# Editing a nanobody against YfhG lipoprotein

The target is YfhG lipoprotein from Alteromonadaceae: MKKLHSIIVSGVLMLTGCEILAPKPIPVTEIKPPEKTQFCLFNADMAVEKNCELTYWLTYWVEHDELSWPKRKEMIAQLGNTSGELMKKVLLSQGKGTPYQNRLRAQGWADEILPTLTEQMKQLLFVLVYKPSQELLEFESALTILTRINTNQSKELDIQQQRLFEQQQQIDQLLKIEASMMEKKEGINQ

The starting nanobody, numbered sequentially like the target: EVQLLESGGGEVQPGGSLRLSCAASGFTFSRYNMHWYRQAPGKQREWVSTINSDGGTNYASSVKGRFTISRDNAKNTLYLQMSSLRAEDTAVYYCAKIDPDYEKDKFYFYWGQGTLVTVKP

Predicted starting complex, target first:
Amino acid sequence: MKKLHSIIVSGVLMLTGCEILAPKPIPVTEIKPPEKTQFCLFNADMAVEKNCELTYWLTYWVEHDELSWPKRKEMIAQLGNTSGELMKKVLLSQGKGTPYQNRLRAQGWADEILPTLTEQMKQLLFVLVYKPSQELLEFESALTILTRINTNQSKELDIQQQRLFEQQQQIDQLLKIEASMMEKKEGINQ
Amino acid sequence: EVQLLESGGGEVQPGGSLRLSCAASGFTFSRYNMHWYRQAPGKQREWVSTINSDGGTNYASSVKGRFTISRDNAKNTLYLQMSSLRAEDTAVYYCAKIDPDYEKDKFYFYWGQGTLVTVKP
């Protein structure tokens, strides 16, 4: 019983081992050994938990991005104002359904922590948070302007339709007067 | 155009105090976060403190408890009150404004000329 389970696991590993015969990687002399590649969010003198564990922060973002805005709003309300907590508030504010004013507030939190971030993290935050937020702001501003134009045109159309209706009523009244006068003339001529 | 002009630097003994000022023009000062940075000889420029547009503040751990950032929006002026100064605080201090530059897809820094603070060893 126990030996059969070991054989099955070994068989699977042997199949994956055949893929290791792939072509030799690039020679070492052409590829520098990796230097310290640790990606940290905040500068070294910041006491932020998980500061150099980018995977933790990306997982935090992904796990909470699917939550509804009311739930994310509650989570934001429970966070304080340390640099790590402000970063969490920024990430919680990026999901679908976040109202415009709350996205603007989050941009303020991002601005506040910006000088405490490593240069790599500043670049990442620009691409992932600042640029999309700015594009959304520009889109919402254009939509507001177009809505106002559309509303004004609709009001002008209504005014014109009302004037046409009034003019038609005036014409109808004149036609009734004229017809009544024609009936009197026919009676006189007869 | 954005202009930032620092003043108030000088020589001081360890444990002493100085107050730096930064006169700002060319933008609506009250709407923007403002920052102090410093650069010691031979070192990279480093962040010191930030005051956001609604008055919230943050500090590098090396200066927290000793430095106080403030702003006067009526005078378009940023301040840094430095107390308990140490030799390692010797640096040129810069007032800064940081803006996103959406055409170049990066942040753009506006700096003043800097003001030198020397703390005698």
């Amino acid at each position: 019983m126990k030996k059969l389970h070991s054989i099955i696991v070994s068989g699977v590993l042997m199949l994956t081992g055949c893929e290791i015969l792939a072509p030799k990687p690039i020679p070492v002399t052409e590829i520098k050994p990796p230097e310290k590649t640790q990606f940290c969010l905040f500068n070294a003198d910041m006491a932020v938990e998980k500061n150099c564990e980018l995977t933790y922060w990306l997982t935090y973002w992904v796990e909470h991005d699917e939550l509804s805005w009311p739930k994310r709003k509650e989570m934001i309300a429970q966070l304080g104002n340390t640099s790590g907590e402000l970063m969490k508030k920024v990430l919680l504010s990026q999901g679908k359904g976040t109202p415009y004013q709350n996205r603007l507030r989050a941009q303020g939190w991002a601005d506040e922590i910006l000088p405490t971030l490593t240069e790599q993290m500043k670049q990442l935050l620009f691409v992932l948070v600042y640029k999309p937020s700015q594009e959304l702001l520009e889109f919402e501003s254009a939509l507001t302007i177009l809505t106002r134009i559309n509303t004004n045109q609709s009001k002008e159309l209504d005014i014109q339709q009302q004037r046409l209706f009034e003019q038609q009523q005036q014409i109808d009244q004149l036609l009734k007067i004229e017809a009544s006068m024609m009936e009197k003339k026919e009676g006189i001529n007869q | 155009e954005v202009q930032l002009l620092e003043s108030g630097g000088g020589e001081v003994q360890p444990g002493g105090s100085l107050r730096l000022s930064c006169a700002a023009s060319g933008f609506t000062f009250s709407r923007y976060n403002m920052h102090w940075y410093r650069q010691a000889p031979g070192k990279q420029r480093e962040w010191v403190s930030t005051i956001n547009s609604d008055g919230g503040t943050n500090y590098a751990s090396s200066v927290k408890g000793r430095f106080t950032i403030s702003r006067d929006n009526a005078k378009n002026t940023l301040y840094l009150q430095m107390s308990s100064l140490r030799a390692e605080d010797t640096a040129v201090y810069y007032c800064a404004k940081i803006d996103p530059d959406y055409e170049k897809d990066k942040f753009y820094f506006y700096w003043g000329q800097g003001t030198l603070v020397t703390v005698k060893p």

Every structure and binding effect here is predicted by computer, and none comes from a laboratory measurement.

## CDR3 and the surface around target F126

What happens with F107->W, in the binder's CDR3 loop, where phenylalanine rests against target L114, K122, F126 and Y130?

Result: The variant ranks worse than the starting design, and the model cannot place it reliably. The larger ring may be hard to accommodate in this particular sequence, so F107 stays.

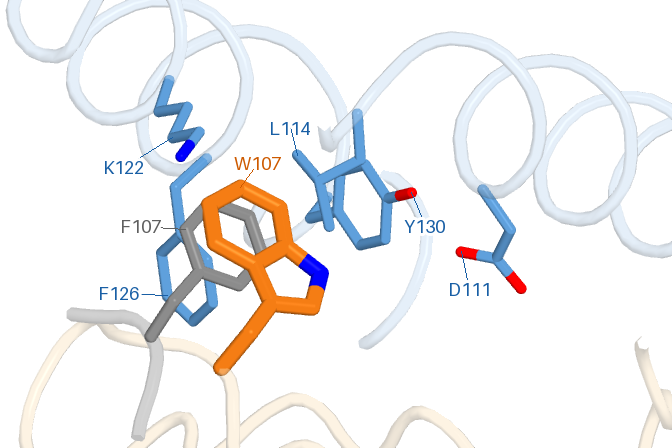
F107->W near target L114, K122, F126 and Y130, with the old side chain gray, the new one orange and target residues blue. Dashes in these pictures mark polar contacts in a single prediction; only those that persist from model to model count as bonds in the text.

Binder D101, also in CDR3, only grazes target F126. What does the nonpolar swap D101->V do?

Result: By the model, binding becomes less likely, and no clear pose emerges. So faint a contact does not explain the loss, though aspartate might help shape the loop.

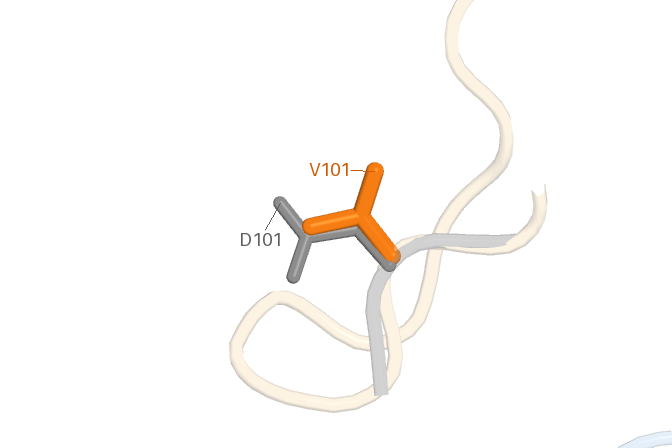
D101->V, with no target residue close enough to be drawn.

How does T50->L fare in CDR2, where threonine lightly brushes target E112 and P115?

Result: It ranks worse, with an uncertain placement. There may be too little room here for a side chain larger than threonine.

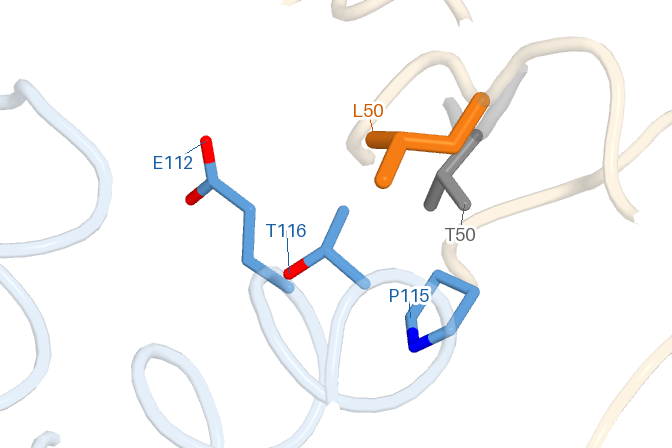
T50->L beside target E112, P115 and T116.

The ring of binder Y102 lies against target F126, Y130, K131 and Q134. What follows from Y102->K?

Result: The model finds this variant far less likely to bind and offers no dependable pose. Losing the broad aromatic surface is the likely cost, and a positive charge near target K131 could add to it.

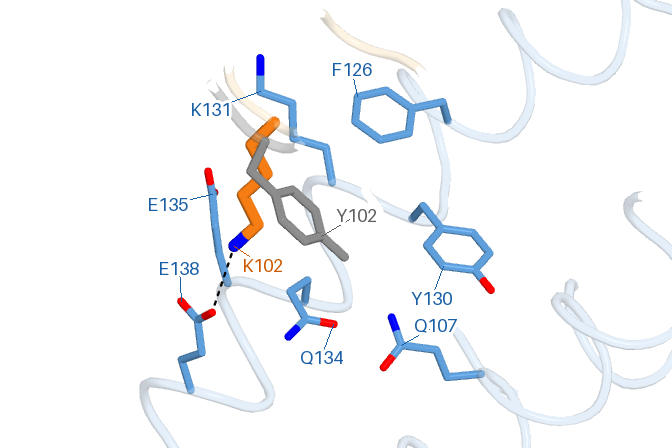
Y102->K among target residues including F126, Y130, K131 and Q134.

## Around target E112 and K122

In the binder's CDR2, N52 hydrogen-bonds to target E112. How does N52->K compare?

Result: This variant ranks better and becomes the parent sequence, the basis for further edits. K52 forms a salt bridge with target E112, and pairing opposite charges plausibly explains the gain. Elsewhere, binder F109 now meets target K122, while binder P100 loses contact with target Y130 and binder Y102 with target K131.

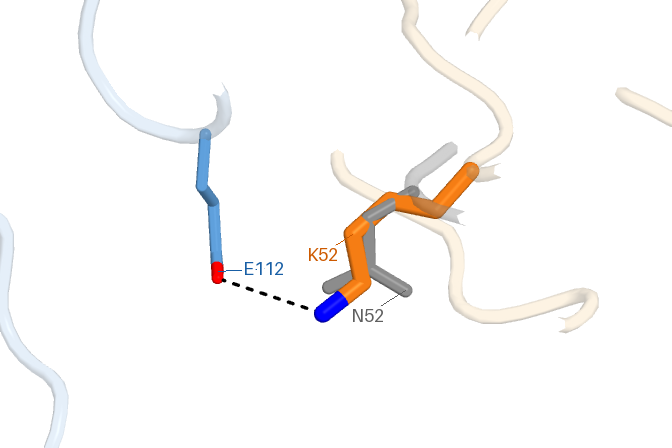
N52->K beside target E112.

With K52 in the binder, what does F107->W do at the site lined by target L114, K122, F126 and Y130?

Result: Binding is now more likely, by the model, and W107 joins the parent sequence. Tryptophan keeps the packing and adds a hydrogen bond to the backbone of target K122, something phenylalanine's ring cannot offer. Binder P100 and Y102 recover their lost contacts, and binder S61 hydrogen-bonds to the backbone of target D45. The same edit ranks worse alongside binder N52, so K52 may seat the nanobody in a way that suits the larger ring.

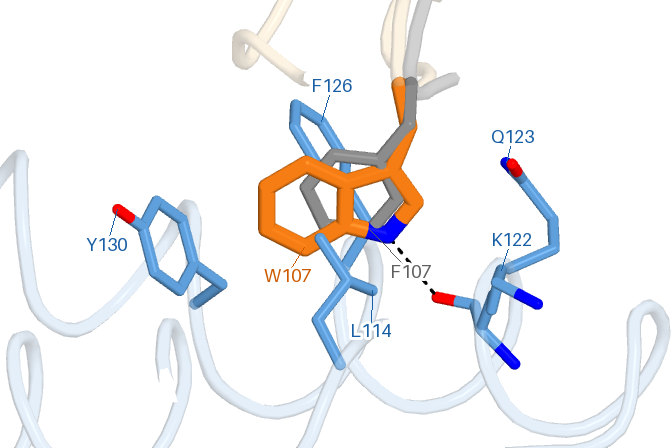
F107->W with target L114, K122, Q123, F126 and Y130.

Binder N33, in CDR1, sits at the fringe of the acidic target pair D111 and E112. What comes of N33->R?

Result: The variant ranks far worse. Arginine lies against both acids without forming a salt bridge, and binder P100 loses target Y130. Fitting the long side chain may disturb packing elsewhere.

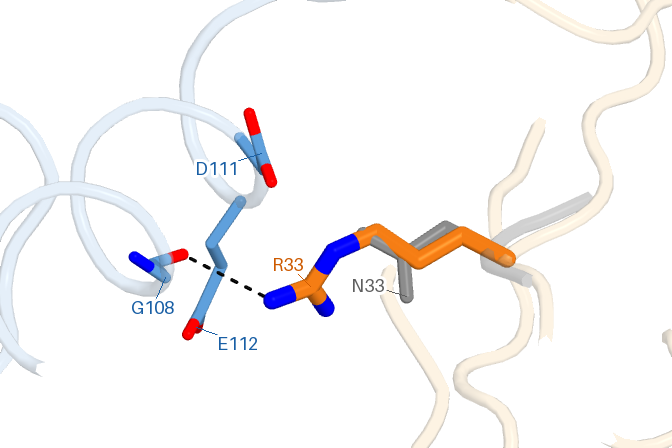
N33->R near target G108, D111 and E112.

What about T50->Y, given that this binder threonine now only skims target P115?

Result: Predicted binding is far less likely, and the pose is unresolved. Together with the leucine variant, this suggests a position with little tolerance for bulk.

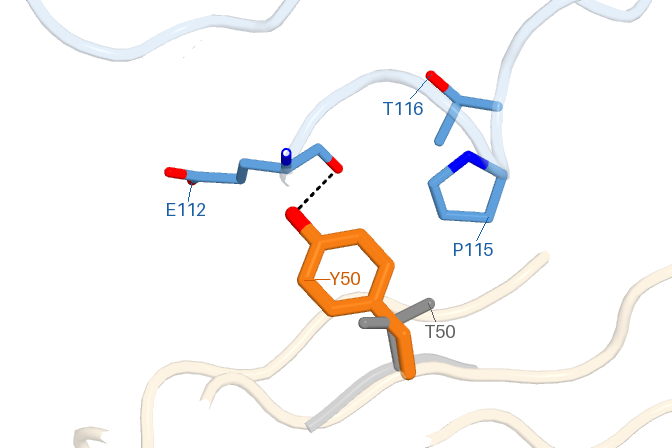
T50->Y with target E112, P115 and T116.

## Target Q123, K131 and their neighbors

Binder D105 packs against target K131 and forms a salt bridge with it, while its backbone hydrogen-bonds to target Q123. What changes with D105->E?

Result: The ranking is about the same, and the parent sequence keeps D105. Glutamate preserves those interactions and reaches target F126, while binder Y102 picks up target Y130. The charge seems to matter more than the extra packing.

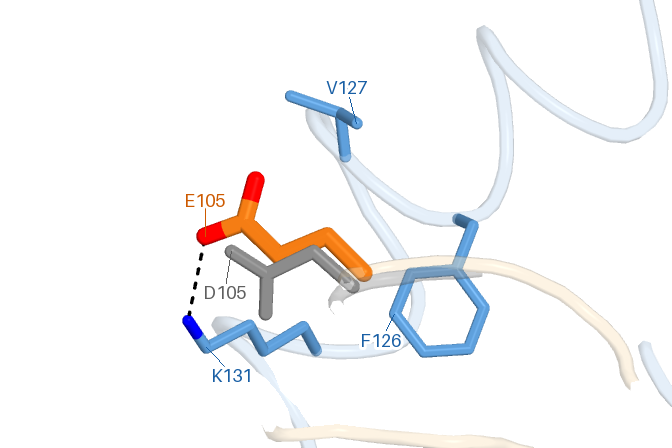
D105->E near target F126, V127 and K131.

How does the design respond to Y102->S, replacing the ring that leans on target F126, K131 and Q134?

Result: It ranks far worse and has no trustworthy pose. Serine offers a hydroxyl and lysine offers length, yet neither substitutes for tyrosine, which points to the ring itself.

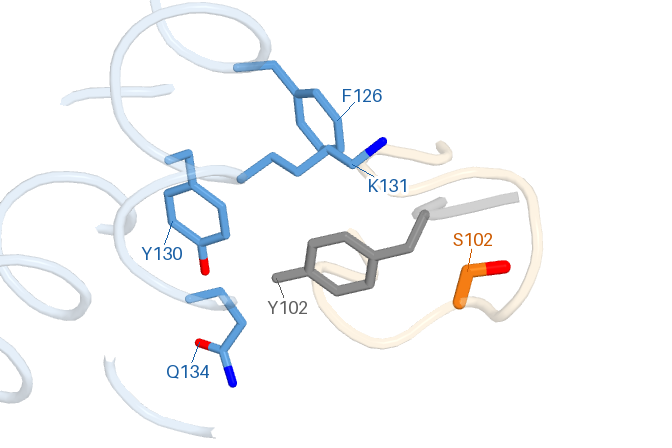
Y102->S laid onto the parent sequence's pose, with target F126, Y130, K131 and Q134.

Binder K106 makes only glancing contact with target Q123 and F126. Where does K106->Y leave the design?

Result: It is about as likely to bind as before, by the model, so the edit is not kept. Tyrosine hydrogen-bonds to target E119 and packs against target K122 and Q123. Added contacts alone evidently do not ensure a better ranking.

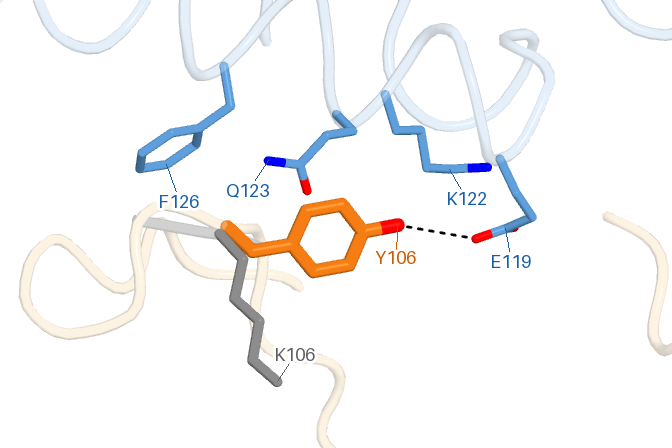
K106->Y with target E119, K122, Q123 and F126.

## Across the binder's CDR1 and CDR3

In CDR1, binder H35 sits against target P115. What is the effect of H35->I?

Result: The variant ranks far worse and adopts a different pose, with isoleucine just brushing target D111. Flat rings often pack well on proline, and histidine may help orient the nanobody that way.

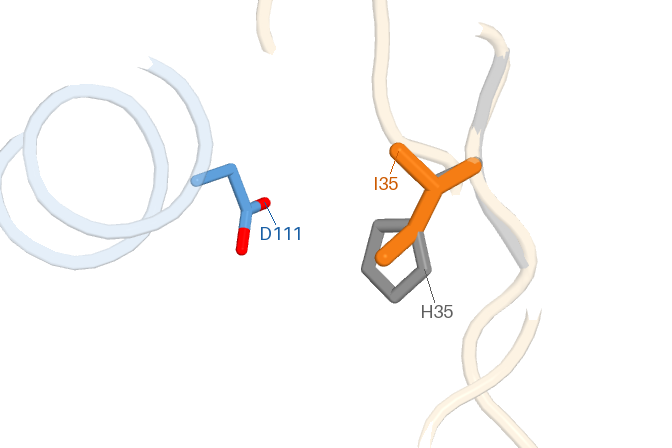
H35->I near target D111, with the old binder laid onto the new pose.

What does K106->R do to the binder, where lysine hardly reaches target Q123 and F126?

Result: The model rates binding more likely, and R106 enters the parent sequence. Arginine touches the same residues just as faintly, so the contacts do not explain the improvement.

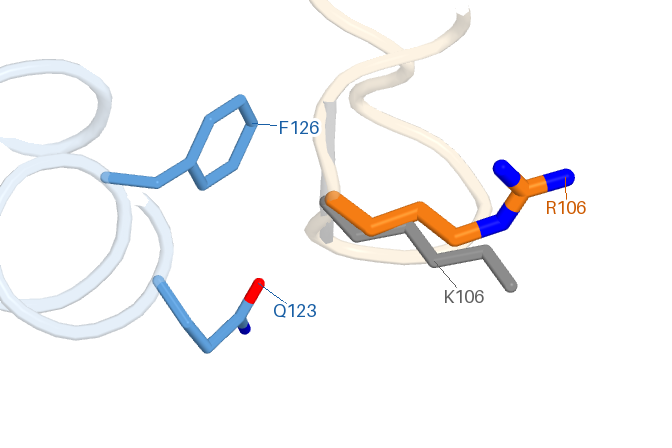
K106->R beside target Q123 and F126.

How does N33->Y play out, given asparagine's marginal contact with target D111 and E112?

Result: This variant ranks far worse. The pose shifts, and tyrosine finds no consistent partner on the target. As with arginine here, size is a plausible problem.

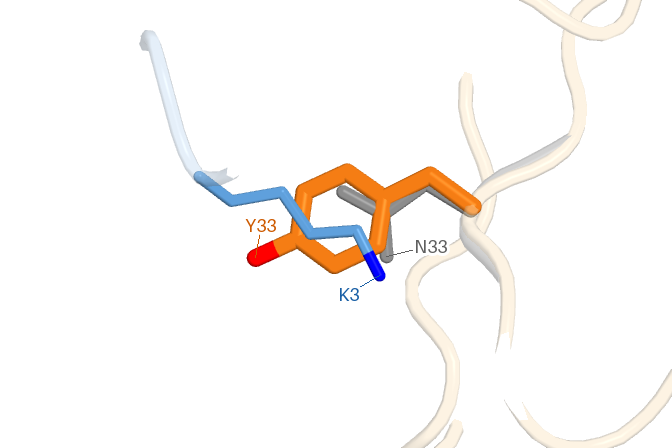
N33->Y with target K3 drawn and the old binder laid onto the new pose.

Binder W107 nestles among target L114, K122, F126 and Y130, hydrogen-bonding to the K122 backbone. What happens with W107->D?

Result: Binding is far less likely, by the model, which cannot settle on a pose. A small acid probably leaves this largely nonpolar site unfilled, and burying its charge would be costly.

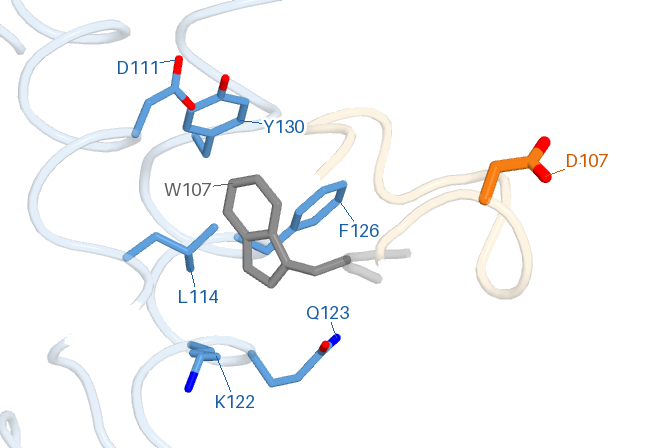
W107->D laid onto the parent sequence's pose, near target L114, K122, F126 and Y130.

What if H35->V puts a small branched side chain where the binder's histidine meets target P115?

Result: The ranking is far worse, with no reliable placement. Valine and isoleucine fare alike, suggesting that hydrophobicity cannot replace histidine's shape or polarity.

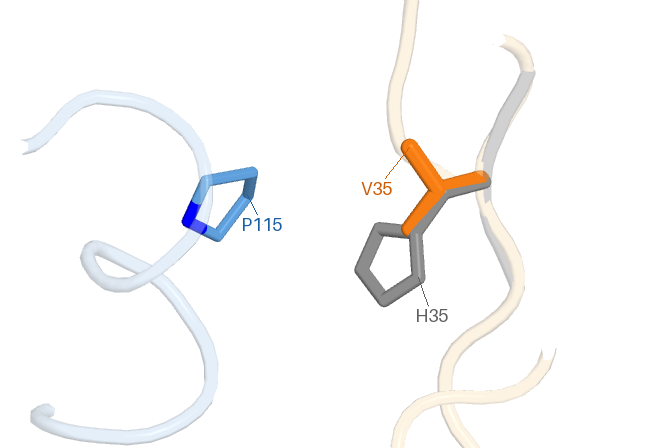
H35->V laid onto the parent sequence's pose, beside target P115.

Binder D105 pairs with target K131 through its side chain and with target Q123 through its backbone. How does D105->L fare?

Result: The model judges it far less likely to bind and leaves its position in doubt. Since glutamate is tolerated, losing the salt bridge is the likely cause.

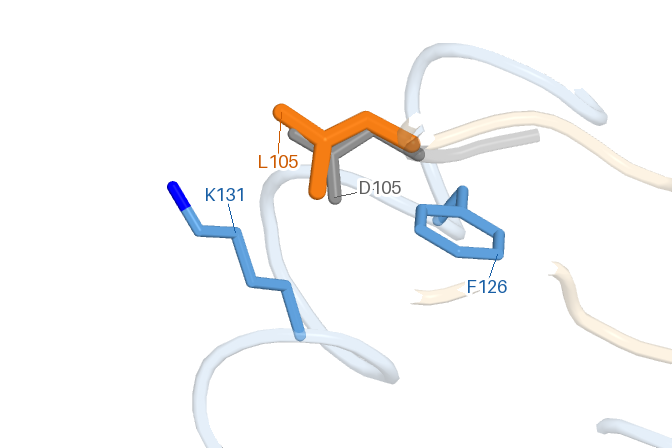
D105->L near target F126 and K131.

Binder P100 presses against the rings of target F126 and Y130. What does P100->E bring?

Result: It ranks far worse, without a convincing pose. Glutamate would put a charge against aromatic rings and remove proline's restraint on the loop, and either could be responsible.

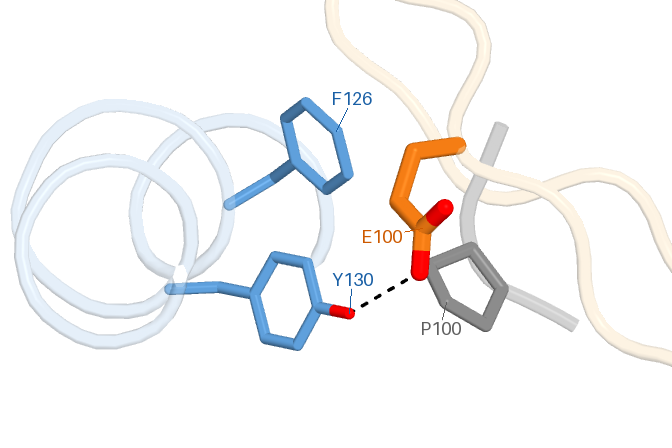
P100->E beside target F126 and Y130.

## The whole interface

The best design carries N52->K/K106->R/F107->W. It ranks far better than the start, and its interface is predicted with moderate confidence.

Its sequence: EVQLLESGGGEVQPGGSLRLSCAASGFTFSRYNMHWYRQAPGKQREWVSTIKSDGGTNYASSVKGRFTISRDNAKNTLYLQMSSLRAEDTAVYYCAKIDPDYEKDRWYFYWGQGTLVTVKP

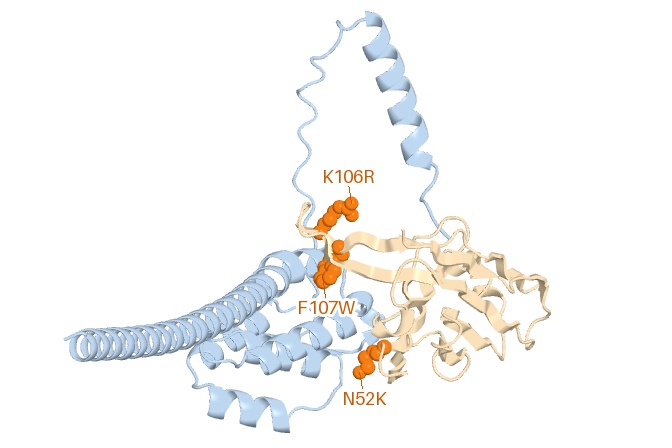
The final complex, with the target pale blue, the binder pale orange and side chains that differ from the start as orange spheres.

The predictions favor a CDR3 that covers the surface around target F126 with rings: proline at binder position 100, tyrosine at 102 and, when K52 is present, tryptophan at 107. They also favor specific charge pairs, with binder K52 facing target E112 and an acid at binder position 105, either D or E, facing target K131. Histidine at binder position 35 suits target P115, which the binder's framework W47 also touches. Arginine is preferred at binder position 106, for no evident structural reason.

By the model, the binder changes to avoid are bulky residues at 33 and 50, branched aliphatic ones at 35, 101 and 105, acids at 100 and 107, and loss of the ring at 102.